The target is 2-C-methyl-D-erythritol 4-phosphate cytidylyltransferase (IspD) from Wigglesworthia glossinidia brevipalpis.

Target sequence: MINHPEIIVIFPAAGIGKRMGYKYPKQYIKIKNKTILEHSISLFIDKIYVKKILIAINKKDYWFNKLSILKNKKINIVIGGKSRTESVISALKFVSKVDWVLVHDAVRPCLHKNDLNKLLKVINISPFGAILAAPIYDTVKKSYGNFISHTIKRNKLWRALTPQLFNLKILINCLKIITSKGEIITDESSALEKCGYKLNLVHGRSDNIKITYPEDLNFANFFINNIKE

Starting antibody Fv, numbered sequentially along each chain: VH: QVQLVQSGAEVKKPGSSVKVSCKASGGTFSDYAMHWVRQAPGQGLEWIGFILPLFGIAEYNQKFKDKATITADESTNTAYMELSSLRSEDTAVYYCARQSYRGSEWLFDYWGQGTLVTVSS VL: DIQMTQSPSTLSASVGDRVTITCSASSSIRNMHWYQQKPGKAPKLLIYAASSLESGVPARFSGSGSGTEFTLTISSLQPDDFATYYCQQHNSYPYTFGQGTKVEVK

Co-folded model of the target and the binder:
Amino acid sequence: MINHPEIIVIFPAAGIGKRMGYKYPKQYIKIKNKTILEHSISLFIDKIYVKKILIAINKKDYWFNKLSILKNKKINIVIGGKSRTESVISALKFVSKVDWVLVHDAVRPCLHKNDLNKLLKVINISPFGAILAAPIYDTVKKSYGNFISHTIKRNKLWRALTPQLFNLKILINCLKIITSKGEIITDESSALEKCGYKLNLVHGRSDNIKITYPEDLNFANFFINNIKE
Amino acid sequence: QVQLVQSGAEVKKPGSSVKVSCKASGGTFSDYAMHWVRQAPGQGLEWIGFILPLFGIAEYNQKFKDKATITADESTNTAYMELSSLRSEDTAVYYCARQSYRGSEWLFDYWGQGTLVTVSS
Amino acid sequence: DIQMTQSPSTLSASVGDRVTITCSASSSIRNMHWYQQKPGKAPKLLIYAASSLESGVPARFSGSGSGTEFTLTISSLQPDDFATYYCQQHNSYPYTFGQGTKVEVK
Repeated sequence: MINHPEIIVIFPAAGIGKRMGYKYPKQYIKIKNKTILEHSISLFIDKIYVKKILIAINKKDYWFNKLSILKNKKINIVIGGKSRTESVISALKFVSKVDWVLVHDAVRPCLHKNDLNKLLKVINISPFGAILAAPIYDTVKKSYGNFISHTIKRNKLWRALTPQLFNLKILINCLKIITSKGEIITDESSALEKCGYKLNLVHGRSDNIKITYPEDLNFANFFINNIKE
Repeated sequence: QVQLVQSGAEVKKPGSSVKVSCKASGGTFSDYAMHWVRQAPGQGLEWIGFILPLFGIAEYNQKFKDKATITADESTNTAYMELSSLRSEDTAVYYCARQSYRGSEWLFDYWGQGTLVTVSS
Repeated sequence: DIQMTQSPSTLSASVGDRVTITCSASSSIRNMHWYQQKPGKAPKLLIYAASSLESGVPARFSGSGSGTEFTLTISSLQPDDFATYYCQQHNSYPYTFGQGTKVEVK
């Protein structure tokens, strides 16, 4: 009998990583002798509320089997799909007996424990879920081709981060609806928004970066050194 | 390194209550379960319950559910256990222990020094 | 509740002796640990998951067993090993300990 929440964490990791210029997926690039994927997972391994970690990999992934993290009993792999959404749906087929899921990018290795803890406290106040987000500091411009159309007012605008926390049943239902309509989404919170659910914004750190371009590796190397609890 | 420092020994009269503290340092507090274990004089170890401070949720051994109340204060990294309606059989050393994950298994890796609670008239 | 029963309750031994302590569970378990406790001190984790040594624990300690029967062995007893040893199941609530085995000087 367990009184605390139990959570399953999903890592969509089926992407190829074209923008990094590497011949293999960017989540397998090493920083300080661990892959970006391993850094992204490590915060979740030793949490009593994390029941299972599901990693959705590409069907042609030849690199995952080399990782020592496979020996950890919490780690389970599933075959992902052509899109982030299909990969999350594939992982959700193996999720049961929990009310809550976290979805976290496989290439966000710089998450601080305090941000994760702030996000998880939403379980006590919301039936739906929440995302980590950071404010936008730069002026935002809308373009038409190579020209500025106009400036978008940036107050009340946020960069969506991960992890994102969801009620399991609601997430499954919303993803089924979005998929049946053929809609393309960039994060899982969009599915709940389109279904009319109100999600909390949790103010997270700006250094919770998603590794997208080669220069992000230098930032990640620096930020990983400064992760402390 | 992680250290658990408990409050000092207590001498109490029957019918009163006591609140034992366990302060954690050298590591994170909120997302690790803090357990309480007692040892009566000349006896073995008996699990009382735990708290996970992040959620403020405590679990109890049914034997102690009407005796012990476990709480935590995240701002001070301190767990507490209050024992109510004290009786002489509640005389024991009370330990806090942190639950950790090693080699895919849960265990108690760090223990406080213990707090002797003596109940006598 | 899962009961843990240790044998023997007390054993007398000399430095250099091979010491074996057994622990029986009332039902099958998969997650159990051994702790060492010296007089006036808190318990200290010795072996986890039946057979894995905690960091800093000497190689003379070993654990084995599965299901309902587990053993702790000290291959050559040293002066520092005179203590009380507890097994503990961490399989289901309530977590339970064996009654302890005191290893004392012969």

Every structure and binding outcome described here comes from computation rather than experiment.

## VH W106Y

Replacing tryptophan with tyrosine in CDR-H3, VH W106Y, improves the modelled interface over the starting design. VH Trp106 rests against target Asp46, Lys47 and Ile48. The tyrosine stays against Ile48 and forms hydrogen bonds to the Lys47 backbone and to target Lys74. The likely advantage is that it keeps a ring for the nonpolar contact while offering a hydroxyl to the polar groups nearby. This variant becomes the baseline, the design on which the next swap is made and judged.

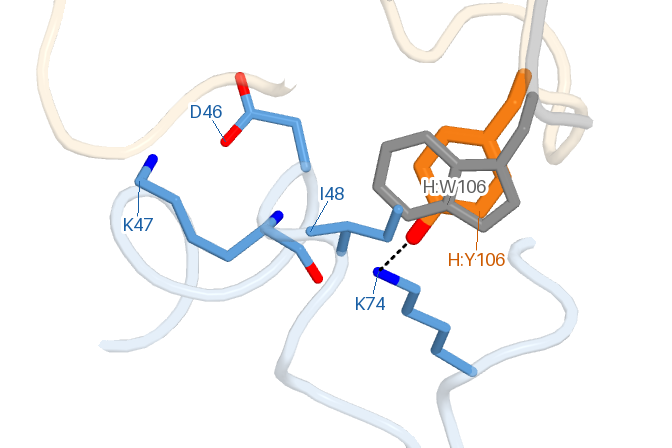
VH W106Y, with the old side chain in gray, the new one in orange, and target Asp46, Lys47, Ile48 and Lys74 in blue. In every panel, a dashed line is a polar contact in that particular model; the text goes by what most predictions agree on, which may be fewer bonds.

## VH T28Y

The CDR-H1 swap VH T28Y ranks about the same as the baseline. VH Thr28 touches target Lys113 and hydrogen-bonds to it, whereas tyrosine keeps the contact without the bond. The larger side chain may make up for the loss, or the bond may be worth little. Threonine stays.

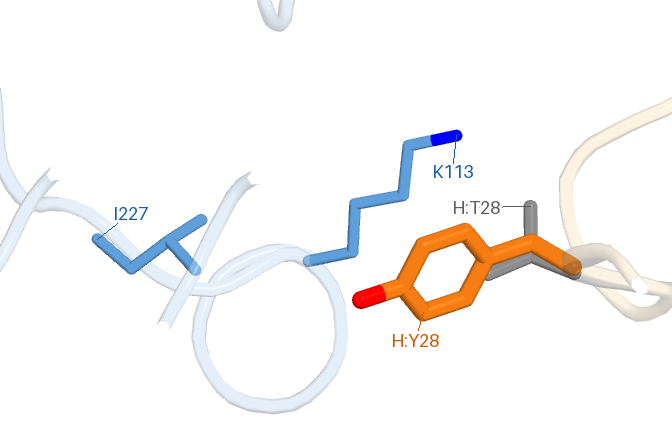
VH T28Y shown with target Lys113 and Ile227.

## VH E59H

With VH E59H, in CDR-H2, the ranking is essentially unchanged. VH Glu59 lies along target Ile2 and Asn3, hydrogen-bonding to Asn3 and to the backbone of Asn3 and His4. Histidine instead meets target Met1 and bonds to its backbone. Elsewhere, VH Asp31 reaches target Asn117, and VH Ser104 gains a hydrogen bond to target Asn72. One arrangement appears to be worth about as much as the other, and the baseline keeps glutamate.

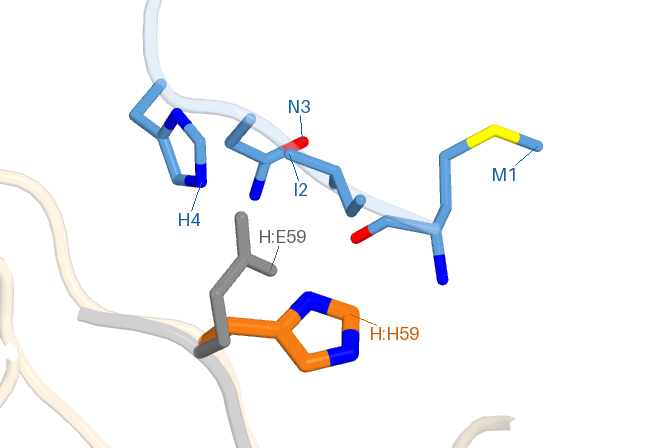
VH E59H beside target Met1, Ile2, Asn3 and His4.

## VL R30S

The variant carrying VL R30S, in CDR-L1, ranks better. Neither arginine nor serine has a persistent contact with the target here, so the contacts do not explain the gain. Removing a positive charge might suit a binding site rich in lysines, but that is only a conjecture. VL Ser30 joins VH Tyr106 in the baseline.

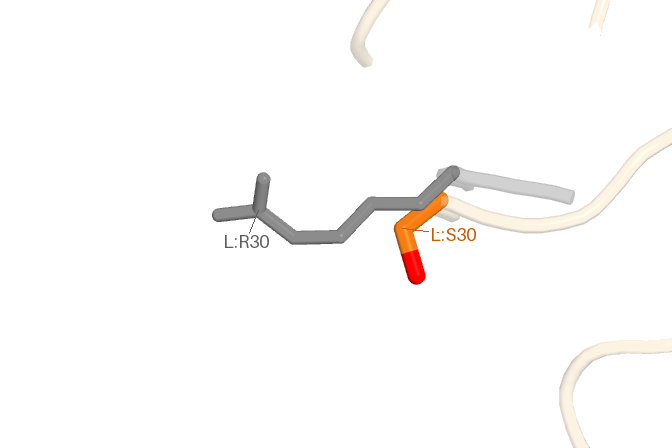
VL R30S, with no target residue near enough to be drawn.

## VH L52F

Putting phenylalanine into CDR-H2 with VH L52F makes the modelled interface deteriorate sharply. VH Leu52 sits against target Ile48 and Tyr49, and the new ring touches both, along with target His4. VL Tyr93 also picks up target Met1.

The losses lie elsewhere: VH Phe50 leaves target Ile48, VH Tyr32 no longer leans on target Asp46, and VH Thr28 loses its hydrogen bond to target Lys113. This suggests that the ring makes room for itself by disturbing the wider fit. The swap is dropped.

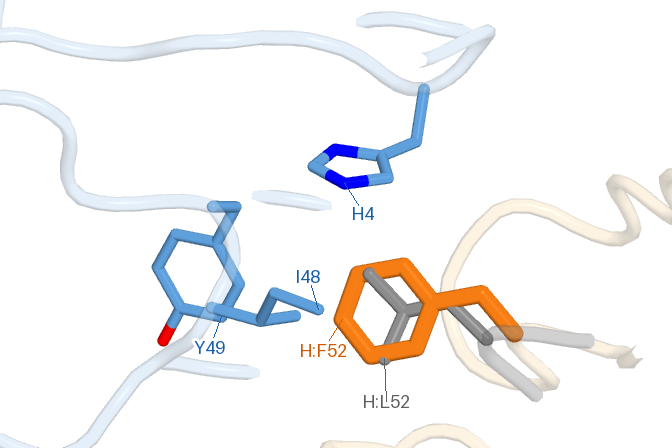
VH L52F among target His4, Ile48 and Tyr49.

## VH L52W

At the same position, VH L52W is expected to give a much weaker binder. Where leucine contacts target Ile48 and Tyr49, the tryptophan variant cannot be placed reliably on the target, so no new contacts can be assigned. Together with the phenylalanine result, this points to a space too tight for an aromatic side chain. The baseline is unchanged.

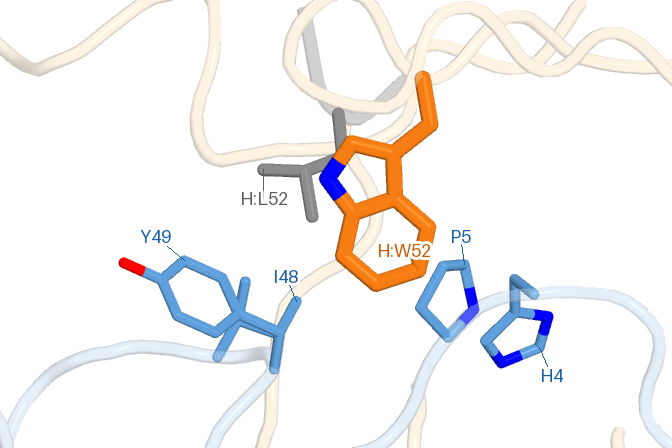
VH L52W shown with target His4, Pro5, Ile48 and Tyr49.

## VH L52I

Exchanging leucine for its isomer, VH L52I, is expected to help. Leucine's contacts with target Ile48 and Tyr49 give way to isoleucine's with target His4 and Ile48, and VH Ala33 now reaches Ile48 too. Isoleucine has the same volume as leucine but branches closer to the backbone. It probably improves the fit through shape, without the crowding that a ring seems to cause. VH Ile52 is carried forward.

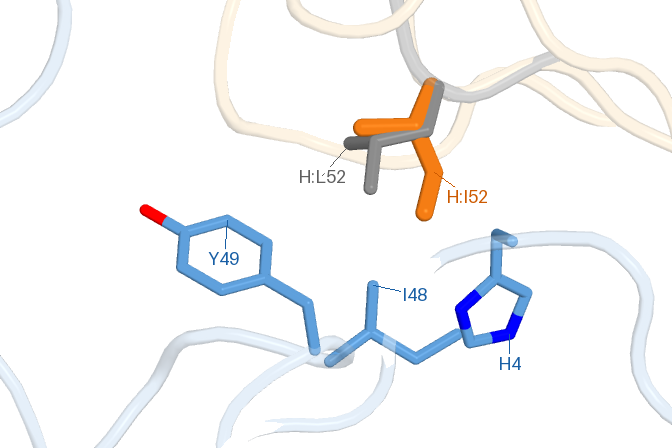
VH L52I next to target His4, Ile48 and Tyr49.

## VH S104N

In CDR-H3, VH S104N is expected neither to help nor to hurt. VH Ser104 touches target Lys73 and hydrogen-bonds to its backbone. Asparagine does the same, while adding contact with target Asn72, a bond to the target Lys71 backbone, and a bond from its own backbone to Lys73.

Against that, VH Thr28 loses its hydrogen bond to target Lys113, VH Ala33 parts from target Ile48, and VH Tyr101 no longer rests against target Asn72. The gains and losses plausibly cancel, and serine remains.

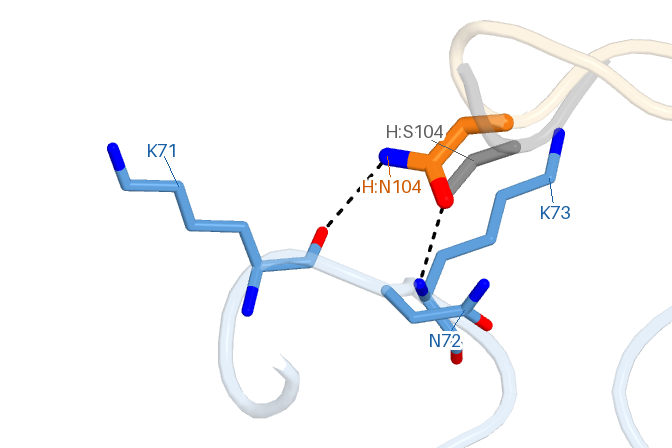
VH S104N alongside target Lys71, Asn72 and Lys73.

## VH F55M

The CDR-H2 variant VH F55M ranks far worse. VH Phe55 nestles among target Pro5, Tyr49 and Leu120, while methionine keeps only Tyr49 of these and reaches target Ile123. VH Phe50 and VH Ile52 take up contact with Pro5. In CDR-H1, VH Asp31 shifts its packing from target Lys47 to Tyr49, and VH Thr28 loses hold of target Lys113.

Both side chains are hydrophobic, so this patch seems to need something more specific, probably the broad, rigid face of a ring. The baseline retains phenylalanine.

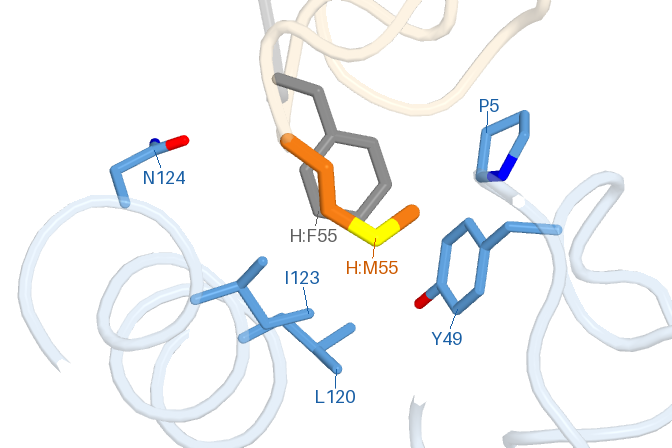
VH F55M with target Pro5, Tyr49, Leu120, Ile123 and Asn124.

## VH F50G

Removing a CDR-H2 side chain with VH F50G is expected to hurt. VH Phe50 lies against target His4 and Ile48, whereas glycine makes no lasting contact. Other residues rearrange: VH Glu59 trades a hydrogen bond to target Asn3 for one to His4, VH Ser30 bonds to target Asn117, and VH Tyr101 leaves target Ile45. These adjustments apparently cannot make up for the missing ring, and glycine may also loosen the backbone. The swap is not kept.

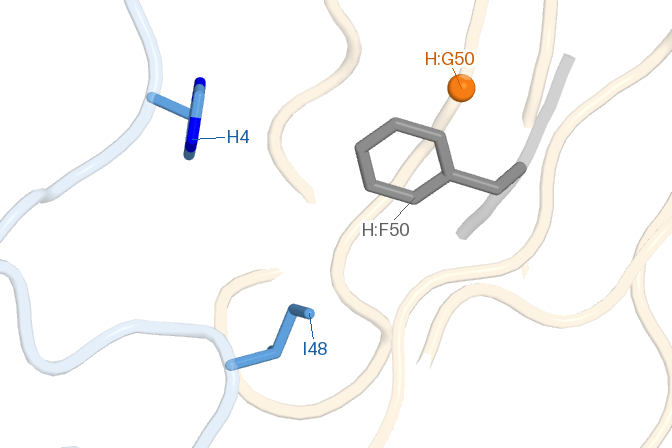
VH F50G near target His4 and Ile48.

## VH F50Y

Adding a hydroxyl to the same ring, VH F50Y, yields what is expected to be a stronger binder. Tyrosine preserves phenylalanine's contacts with target His4 and Ile48 and adds a hydrogen bond to His4. Read alongside the glycine variant, this suggests that the ring supplies useful packing and the hydroxyl builds on it by pairing with the polar histidine. VH Tyr50 enters the baseline.

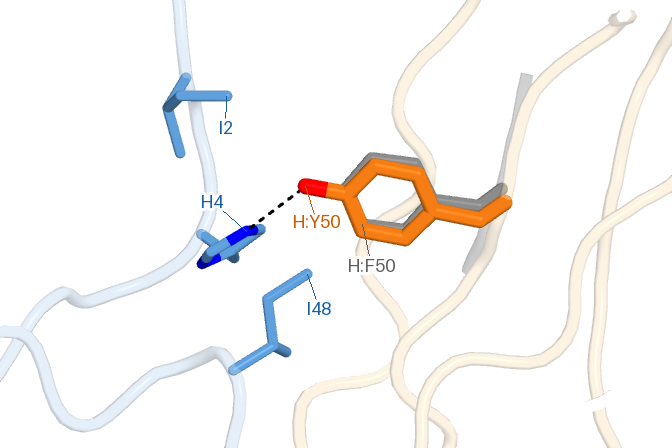
VH F50Y beside target Ile2, His4 and Ile48.

## VH S104Q

The modelled interface holds level with VH S104Q in CDR-H3. Like serine, glutamine hydrogen-bonds to the backbone of target Lys73. It also bonds to the target Lys71 backbone, and leans on target Asn72 instead of Lys73. Meanwhile, VH Ala33 loses target Ile48, and VH Tyr101 no longer lies against target Asn72 and Lys74. As with asparagine, extra local bonding seems to be offset by lost packing. Serine is retained.

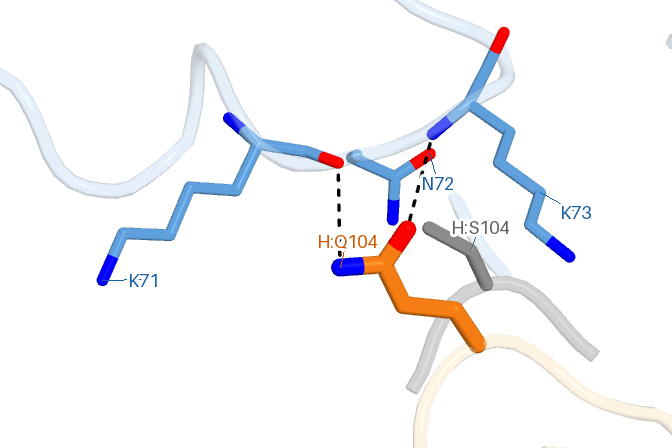
VH S104Q shown with target Lys71, Asn72 and Lys73.

## VH L54D

With aspartate in place of a CDR-H2 leucine, VH L54D ranks far worse than the baseline. VH Leu54 fits among target Tyr49, Asn117, Leu120 and Lys121. The variant has no trustworthy binding geometry, so its contacts are unknown. A nearby lysine might seem to invite an acid, but VH Glu74, in the framework, already forms a salt bridge with Lys121. Aspartate probably gives up nonpolar packing and puts a charge where shedding water is costly. Leucine stays.

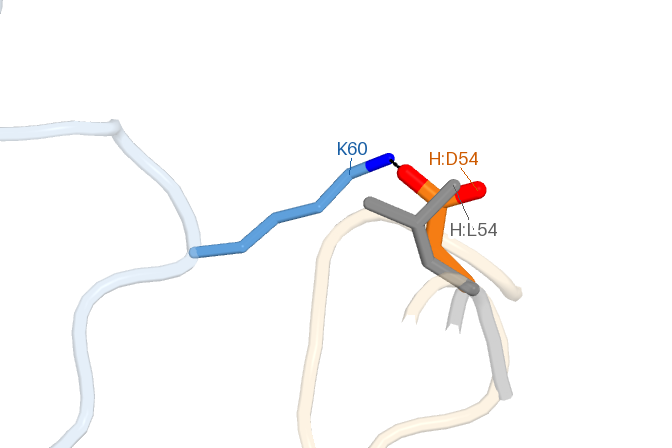
VH L54D, with the old binder laid onto the new pose and target Lys60 drawn.

## VH D31Q

The modelled interface deteriorates with the CDR-H1 swap VH D31Q. VH Asp31 touches target Lys47 and forms a salt bridge with it. Neutral glutamine keeps the contact but not the bridge, while reaching target Asn117 and hydrogen-bonding to both it and target Tyr49. VH Tyr32 gains contact with Lys47, and VH Thr28 comes away from target Lys113. The new hydrogen bonds seem not to repay the loss of the charge pair, and the baseline keeps aspartate.

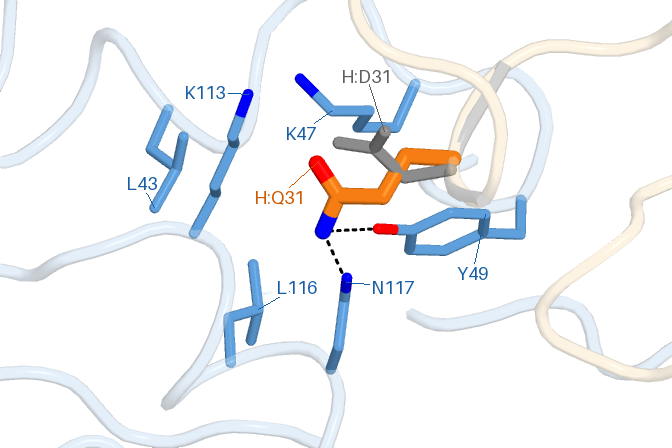
VH D31Q with nearby target residues including Lys47, Tyr49, Lys113 and Asn117.

## The final design and what the target favors

The best-ranked variant combines VH W106Y, VL R30S, VH L52I and VH F50Y. Its interface is predicted with confidence, and it is expected to be a much stronger binder than the starting design.

Final sequence: VH: QVQLVQSGAEVKKPGSSVKVSCKASGGTFSDYAMHWVRQAPGQGLEWIGYIIPLFGIAEYNQKFKDKATITADESTNTAYMELSSLRSEDTAVYYCARQSYRGSEYLFDYWGQGTLVTVSS VL: DIQMTQSPSTLSASVGDRVTITCSASSSISNMHWYQQKPGKAPKLLIYAASSLESGVPARFSGSGSGTEFTLTISSLQPDDFATYYCQQHNSYPYTFGQGTKVEVK

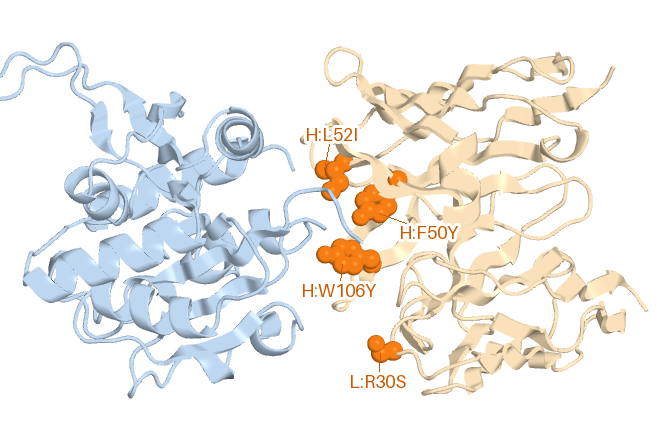
The whole final complex, with the target in pale blue, the binder in pale orange, and side chains that differ from the start as orange spheres.

The predictions favor a closely fitted, largely hydrophobic CDR-H2. VH Phe55 supplies a ring for target Pro5, Tyr49 and Leu120, and VH Leu54 covers the adjoining surface out to target Asn117 and Lys121. VH position 52 does best with a compact aliphatic side chain, isoleucine ahead of leucine, against target His4, Ile48 and Tyr49.

Around target Ile48, the models prefer tyrosine at VH positions 50 and 106. Each combines packing with hydrogen bonding, the former to target His4 and the latter to target Lys74 and the Lys47 backbone. Aspartate is favored over glutamine at VH position 31, opposite target Lys47. VH Glu74 and VH Glu105 also pair with target lysines, Lys121 and Lys73, and VH Tyr101 makes broad contact, though no variant tests these residues. Serine ranks above arginine at VL position 30 without a direct contact.

The changes predicted to hurt are aromatic bulk at VH position 52, aspartate at 54, loss of the ring at 50 or 55, and loss of the acid at 31. The swaps tried at VH positions 28, 59 and 104 make little computed difference, even where they add hydrogen bonds. Overall, the predictions favor new polar contacts that leave the core packing and salt bridges in place.